# Reading a nanobody interface on ribonuclease H, mutation by mutation

The target is a bacterial ribonuclease H, an enzyme that cleaves the RNA strand of RNA–DNA hybrids, and the binder is a 121-residue nanobody. Every structure here comes from a model, and every binding effect is a prediction from scoring those structures, not a measurement.

Target sequence: MEKPSVTTPKNDNVVVGDTTVSGEVIIYADGGSRGNPGQSASGFVIKDADDRVLFKGGEYVGITTNNQAEYQAVKLALEKALELGAKKVKLRLDSLLVVNQLNGSYKIRNRDLWSIHMFIKDLIGRFESFSVSHVRREFNKEADAMVNKILDEHDG

Starting nanobody: QVQLVESGGGLVQAGGSLRLSCAASGRTSGILAMGWFRQAPGKEREFVAVVAWDDGDTDYAHSVKGRFTISRDNAKNTVYLQMNSLKPEDTAVYYCAVLAVVRGRGSLLYWGQGTQVTVSS

Predicted starting complex, target first:
């Protein structure tokens, strides 16, 4: 039983208990909908500092907007990162609007986002360090693939 | 850095009213918004209402619109929640929250200790 040799020697991406190798994770998150509003899903991938996948996840979020699904993806990813014992988080998103809202550069004008934004700020405060940055869509493909997988499975 | 003290909870009959208060103290110069969340037994904490500190703009959870009113007193660094037409499903611990700028860390959310609201029959 042979698997591709791209695997690093960290027990094939198994993270046990409260420990990651360095306490640092890099998170790619994405949300999407089919229609805006429309059928929406959230997806994320958590990687260690060596770019190894630690976890892939997501959920169907119902009829909502792209922006709501993107925020939900961030919330889910940060909750998982805490469960995995991460201390330092680098969050990467392909929505410049959400990046700037999370780093404090833009005010949130959409009242429907205030509650989830406040929950995310609580989660962020639990890490030793946190940063968020924009990545181009072609560099967020794994998170996007989780979104599409969830939507395809739901649509049936 | 920011300390929150809630008051005004208690036992009330369905249809009644309560007014919650939350005073912020300590390093209050960077307050961006204050609001209320609640947590019923066995449920996740849920958003109730928020007021922006600069312009007074408000938002409410759908379940409380028309019954609850959030207001602020910037001079006292205090937020209020007027709760009217209370229902048994409003029974929860109500938490005050403040979103504040923290030098070197952007903005952080601070929580109060909570005040119990119980709505009977």

The site is a mostly helical surface. Target W114, M118 and F119 supply hydrophobic area, with polar and charged residues such as S115, H117, K121 and D122 alongside and a loop carrying K107 nearby. The starting nanobody meets it with all three CDR loops and several framework residues.

Numbering runs sequentially along each chain and follows no antibody scheme. Mutations are always in the nanobody, and each variant is built on and compared with the incumbent, the best design up to that point.

## Variant 1: S107V

Binder S107, in CDR3, starts out hydrogen-bonded to target K121. With valine there, the design ranks worse, so serine stays.

The valine rests against target G104 and K121, and a backbone hydrogen bond to K121 is present. Its side chain has no hydroxyl, however, and the added nonpolar contact probably fails to repay the loss of a small polar group.

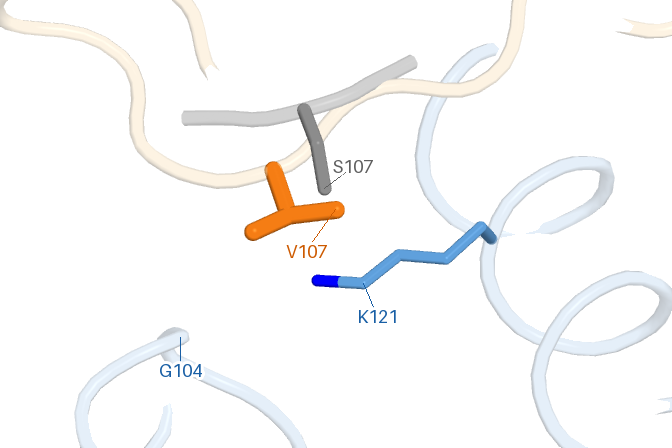
S107V beside target G104 and K121, with the old side chain in gray, the new one in orange and target residues in blue. These views use one predicted model apiece and draw its polar contacts as dashes; some don't hold up in repeat predictions, and the text doesn't count them.

## Variant 2: V50F

V50 in CDR2 lies against the hydrophobic pair of target W114 and M118. Phenylalanine leaves the ranking essentially unchanged, and the incumbent keeps its place.

The ring touches M118 but no longer W114. Its larger surface may roughly offset the lost contact, leaving nothing gained for the extra bulk.

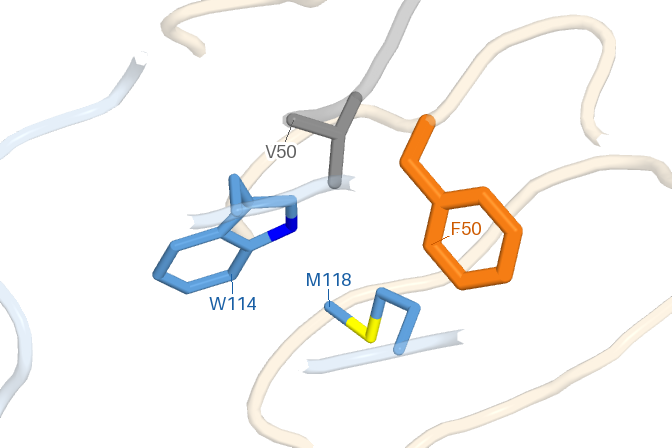
V50F shown with target W114 and M118.

## Variant 3: L109K

The CDR3 leucine at 109 spans target M118, K121 and D122. The predicted effect of replacing it with lysine is strongly negative, and the mutation is dropped.

The complex cannot be modelled with confidence, so there are no new contacts to read. Lysine might in principle pair with D122, but it also brings positive charge close to K121 and gives up leucine's branched, nonpolar end. Either could be the problem.

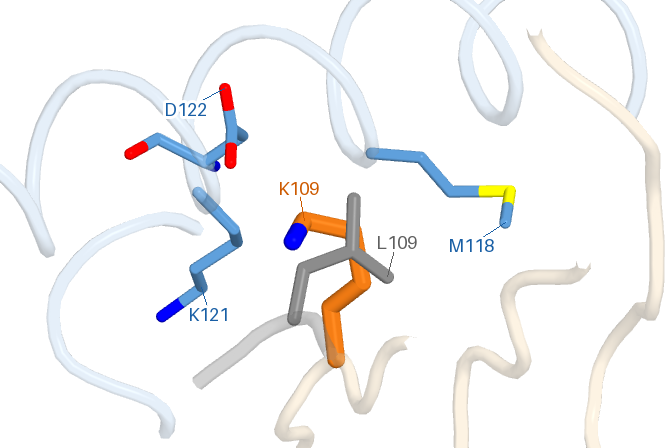
L109K with target M118, K121 and D122.

## Variant 4: D54S + L99E

Binder D54 in CDR2 forms a salt bridge with target K107, while binder L99 in CDR3 leans on target K121. Together, the two mutations rank better, and this variant becomes the incumbent.

S54 only grazes K107. E99 keeps the contact with K121, and now also touches and hydrogen-bonds to target H117. Elsewhere, framework E44 gains a salt bridge with target R126. A carboxylate plausibly suits a histidine and lysine neighborhood better than leucine does, but neither mutation is tested alone, so the credit belongs to the pair.

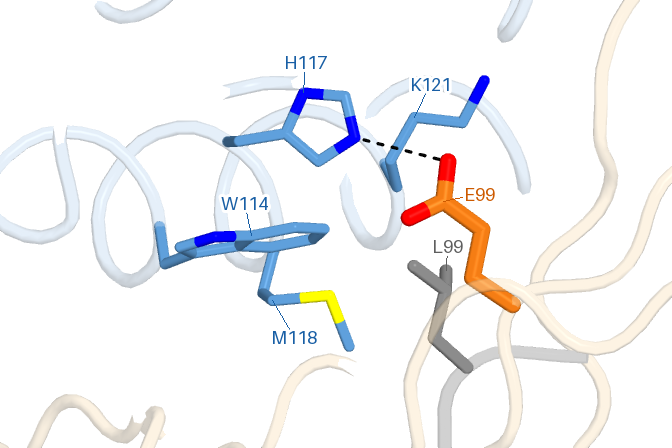
L99E among target W114, H117, M118 and K121.

## Variant 5: S107D

In the new incumbent, binder S107 hydrogen-bonds to target K121 through both side chain and backbone, and also makes a backbone-to-backbone bond with target N103. Aspartate ranks far worse and is not kept.

No reliable binding pose emerges. An acid beside a lysine looks attractive, but this residue also sits close to the target's backbone, where a charge may be hard to accommodate. Taken with S107V, the result suggests a need for something small, neutral and polar.

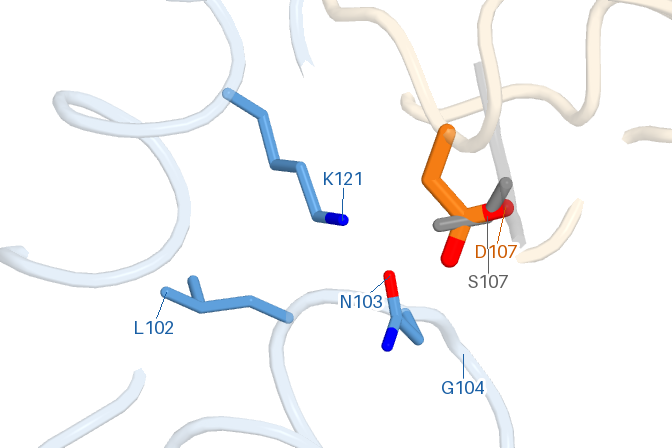
S107D near target L102, N103, G104 and K121.

## Variant 6: A52F

Binder A52, in CDR2, sets its methyl group against target W114. For phenylalanine, the predicted effect is sharply negative, so alanine remains.

The model gives no trustworthy arrangement of the two proteins. Aromatic rings often stack well with tryptophan, but they need room, and the likely reading is that a spot filled by alanine has too little.

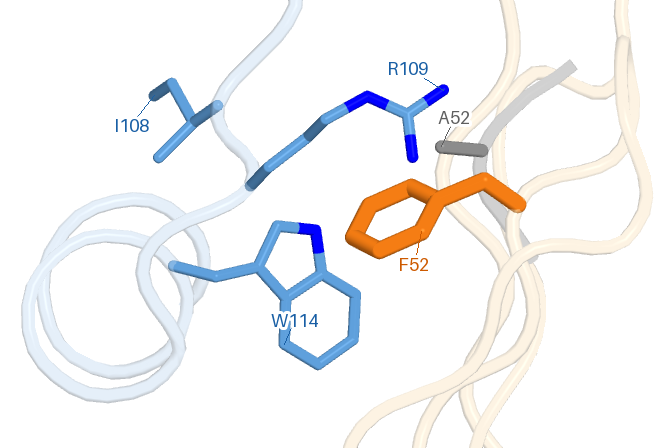
A52F alongside target I108, R109 and W114.

## Variant 7: L109V

Binder L109 now contacts target K121 and D122. Shortening it to valine makes the design rank worse, and the incumbent stands.

V109 touches both residues plus M118, but the nanobody shifts. Binder F37 and R45 pick up target F119, while binder D59 ends up near the like-charged target D112. Binder A33 loses W114, F37 loses D122, and the E44 salt bridge to R126 disappears. The shorter side chain may require a seating that suits the rest of the interface less well.

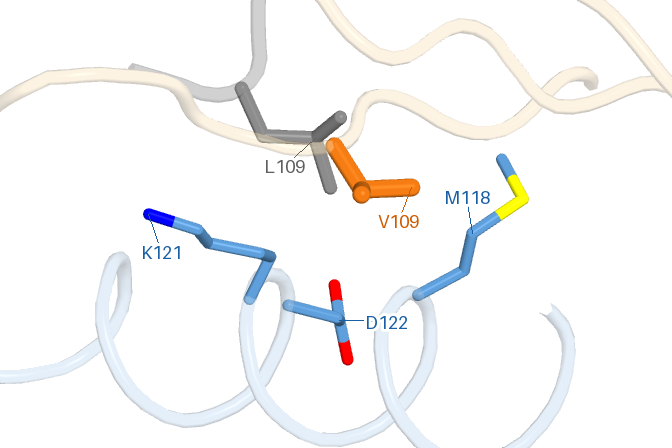
L109V against target M118, K121 and D122.

## Variant 8: L109F

Here the same leucine, lying on target K121 and D122, becomes phenylalanine. The variant ranks much worse and is discarded.

Its pose is too uncertain to interpret. Phenylalanine preserves the hydrophobic character, so the trouble probably lies in fitting a wide, flat ring where leucine sits.

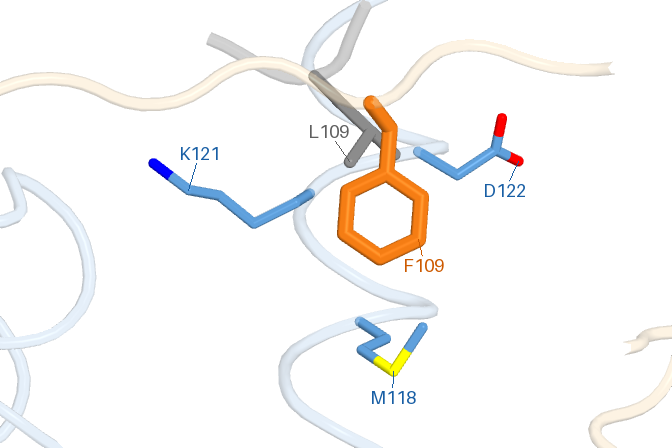
L109F with target M118, K121 and D122 around it.

## Variant 9: L109I

Isoleucine changes the branching of binder L109, the residue against target K121 and D122, without changing its size. The predicted effect is large and negative, and leucine is retained.

I109 reaches M118, K121 and D122, but the pose moves again. Binder F37 comes off D122, F47 comes off M118, and D59 loses its hydrogen bond to the backbone of target S115. Both isoleucine and valine branch right next to the backbone, and both shift the nanobody. With lysine and phenylalanine also faring poorly, leucine's particular shape seems to be what matters.

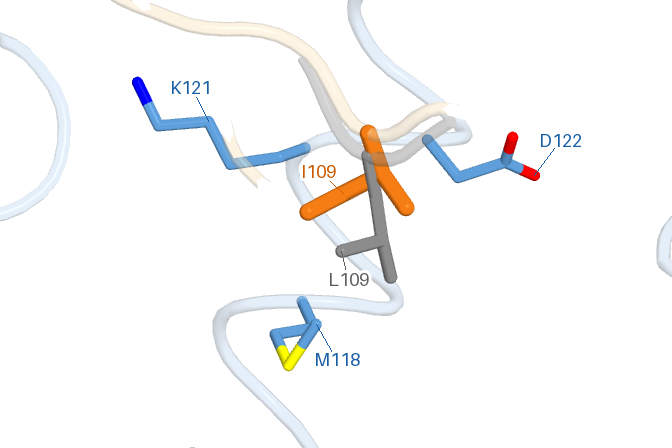
L109I at target M118, K121 and D122, with the old binder laid onto the new pose.

## Variant 10: D57N

Binder D57, in CDR2, rests against target R111. Swapping the acid for its amide ranks better, making D57N part of the incumbent.

N57 touches the same arginine, so the contacts do not explain the gain. Removing a negative charge beside an arginine might seem costly, but the aspartate had no salt bridge there in the model. One possibility is that a neutral group is easier to partly bury.

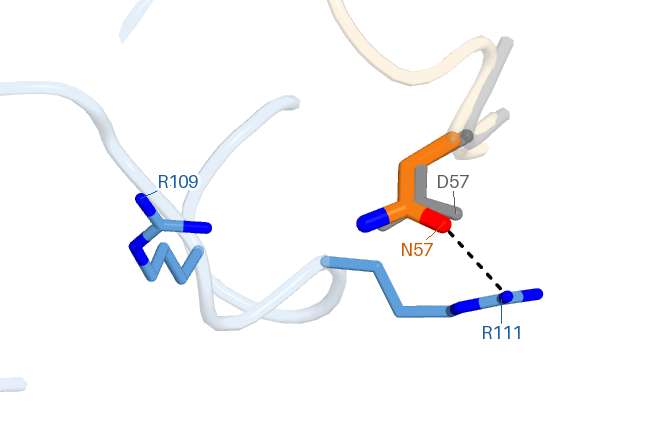
D57N next to target R109 and R111.

## Variant 11: V50L

Binder V50 still contacts target W114 and M118. Putting leucine in its place ranks far worse, so valine stays.

L50 touches both residues, yet the pose shifts, separating binder A33 from W114 and binder F37 from D122. A like-charge approach between binder R45 and target R126 also goes away, evidently without enough benefit. Size alone cannot be the explanation, since the larger phenylalanine was tolerated. Leucine's shape may simply force a less favorable seating.

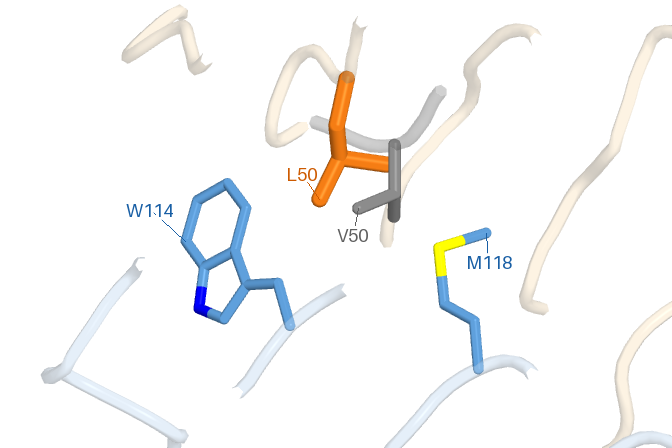
V50L beside target W114 and M118.

## Variant 12: D59E

Binder D59, in CDR2, lies against target S115 and hydrogen-bonds to both its side chain and its backbone. Lengthening it to glutamate has a negative predicted effect, and the mutation is not carried forward.

E59 touches W114 and S115 but makes neither hydrogen bond, and its charge comes close to target D112. The extra methylene appears to carry the carboxylate past its partners and toward another acid.

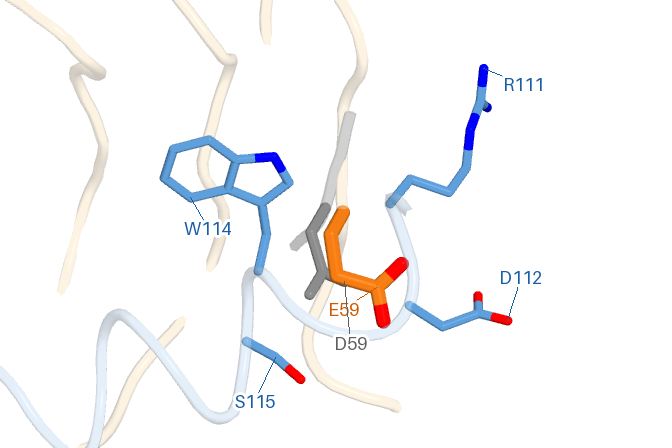
D59E with target R111, D112, W114 and S115.

## Variant 13: A52L

This variant puts leucine in place of the small binder alanine facing target W114. It ranks far below the incumbent and is set aside.

L52 does contact W114, but other contacts go: binder A33 with W114, F37 with D122, and F47 with M118. Together with A52F, this suggests that bulk at 52 props the two surfaces apart.

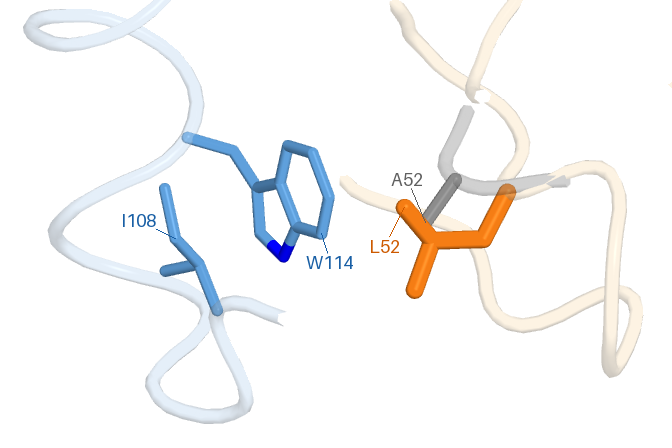
A52L near target I108 and W114.

## Variant 14: S54Y

Binder S54 makes only a marginal contact with target K107. With tyrosine the predicted effect is positive, and this variant takes over as the incumbent.

Y54 lies against both K107 and W114 and hydrogen-bonds to the backbone of target I108. Tyrosine seems well matched to this spot, since its ring can cover the lysine's aliphatic stem and part of the tryptophan while its hydroxyl can reach a polar partner. Unlike position 52, this one apparently has space to fill.

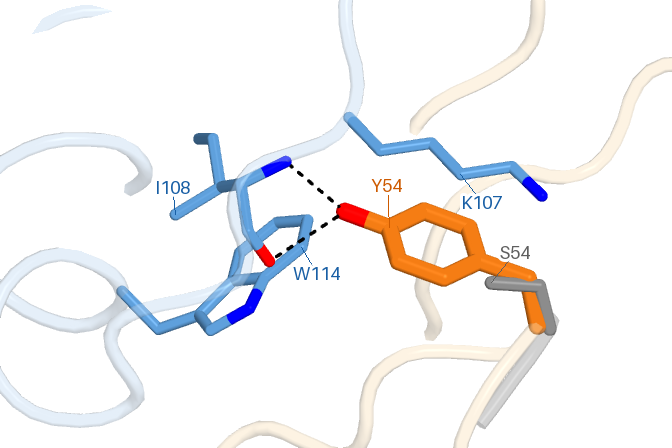
S54Y among target K107, I108 and W114.

## Variant 15: D59R

Binder D59 touches target W114 and S115 and holds its hydrogen bonds to the serine's side chain and backbone. Reversing its charge with arginine ranks far worse, and aspartate is kept.

R59 forms a salt bridge with target D112, hydrogen-bonds to the backbone of R111, and contacts R111, D112 and W114. The bonds to S115 are gone, however. Glutamate and arginine carry opposite charges and both lose those bonds, which suggests that aspartate's short reach to S115 matters more than a charge match with D112.

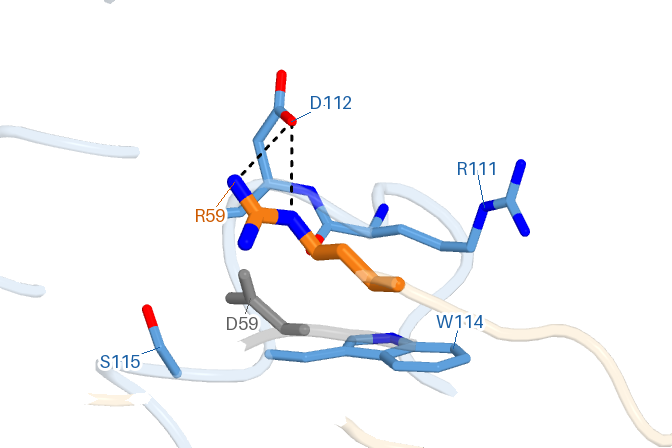
D59R shown with target R111, D112, W114 and S115.

## The resulting design

The best design overall is variant 14, which is the starting nanobody with D54Y + D57N + L99E. It ranks far better than the start, and its interface is predicted with confidence.

Final sequence: QVQLVESGGGLVQAGGSLRLSCAASGRTSGILAMGWFRQAPGKEREFVAVVAWYDGNTDYAHSVKGRFTISRDNAKNTVYLQMNSLKPEDTAVYYCAVEAVVRGRGSLLYWGQGTQVTVSS

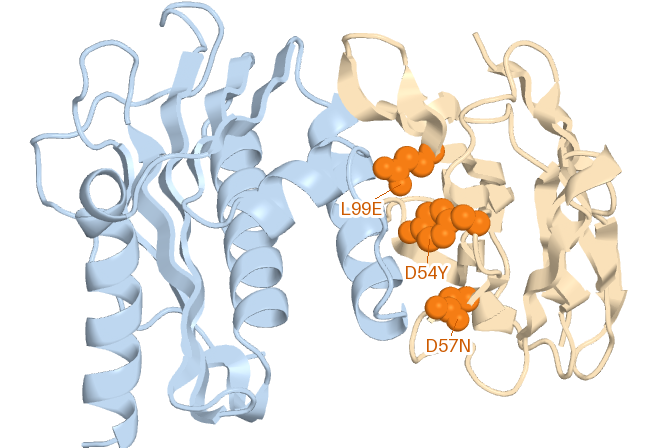
The whole final complex, with the target in pale blue, the binder in pale orange and the side chains that differ from the start as orange spheres.

## What this target wants from a binder

The predictions favor a close fit over target W114 and M118. Binder A33, V50, A52 and Y54 surround the tryptophan, while V50 and framework F37 and F47 cover the methionine. Position 52 does best small, and 54 benefits from a tyrosine that also bonds to the target's loop. At 50, valine works and phenylalanine is tolerated, but leucine is not.

Around target K121 and D122, the models prefer a small neutral hydrogen bonder at binder 107 and specifically leucine at 109, with framework W111 also resting on D122. Glutamate at binder 99 fits beside target H117 and K121, though its support comes from a paired change. Near target R111 and S115, the favored binder residues are a neutral amide at 57 and a short aspartate at 59.

The changes to avoid, on these predictions, are bulk at 52, longer side chains at 59, valine or aspartate at 107, and even conservative replacements at 109. A new contact or salt bridge tends not to pay when it costs the existing hydrogen bonds or disturbs the way the whole nanobody sits.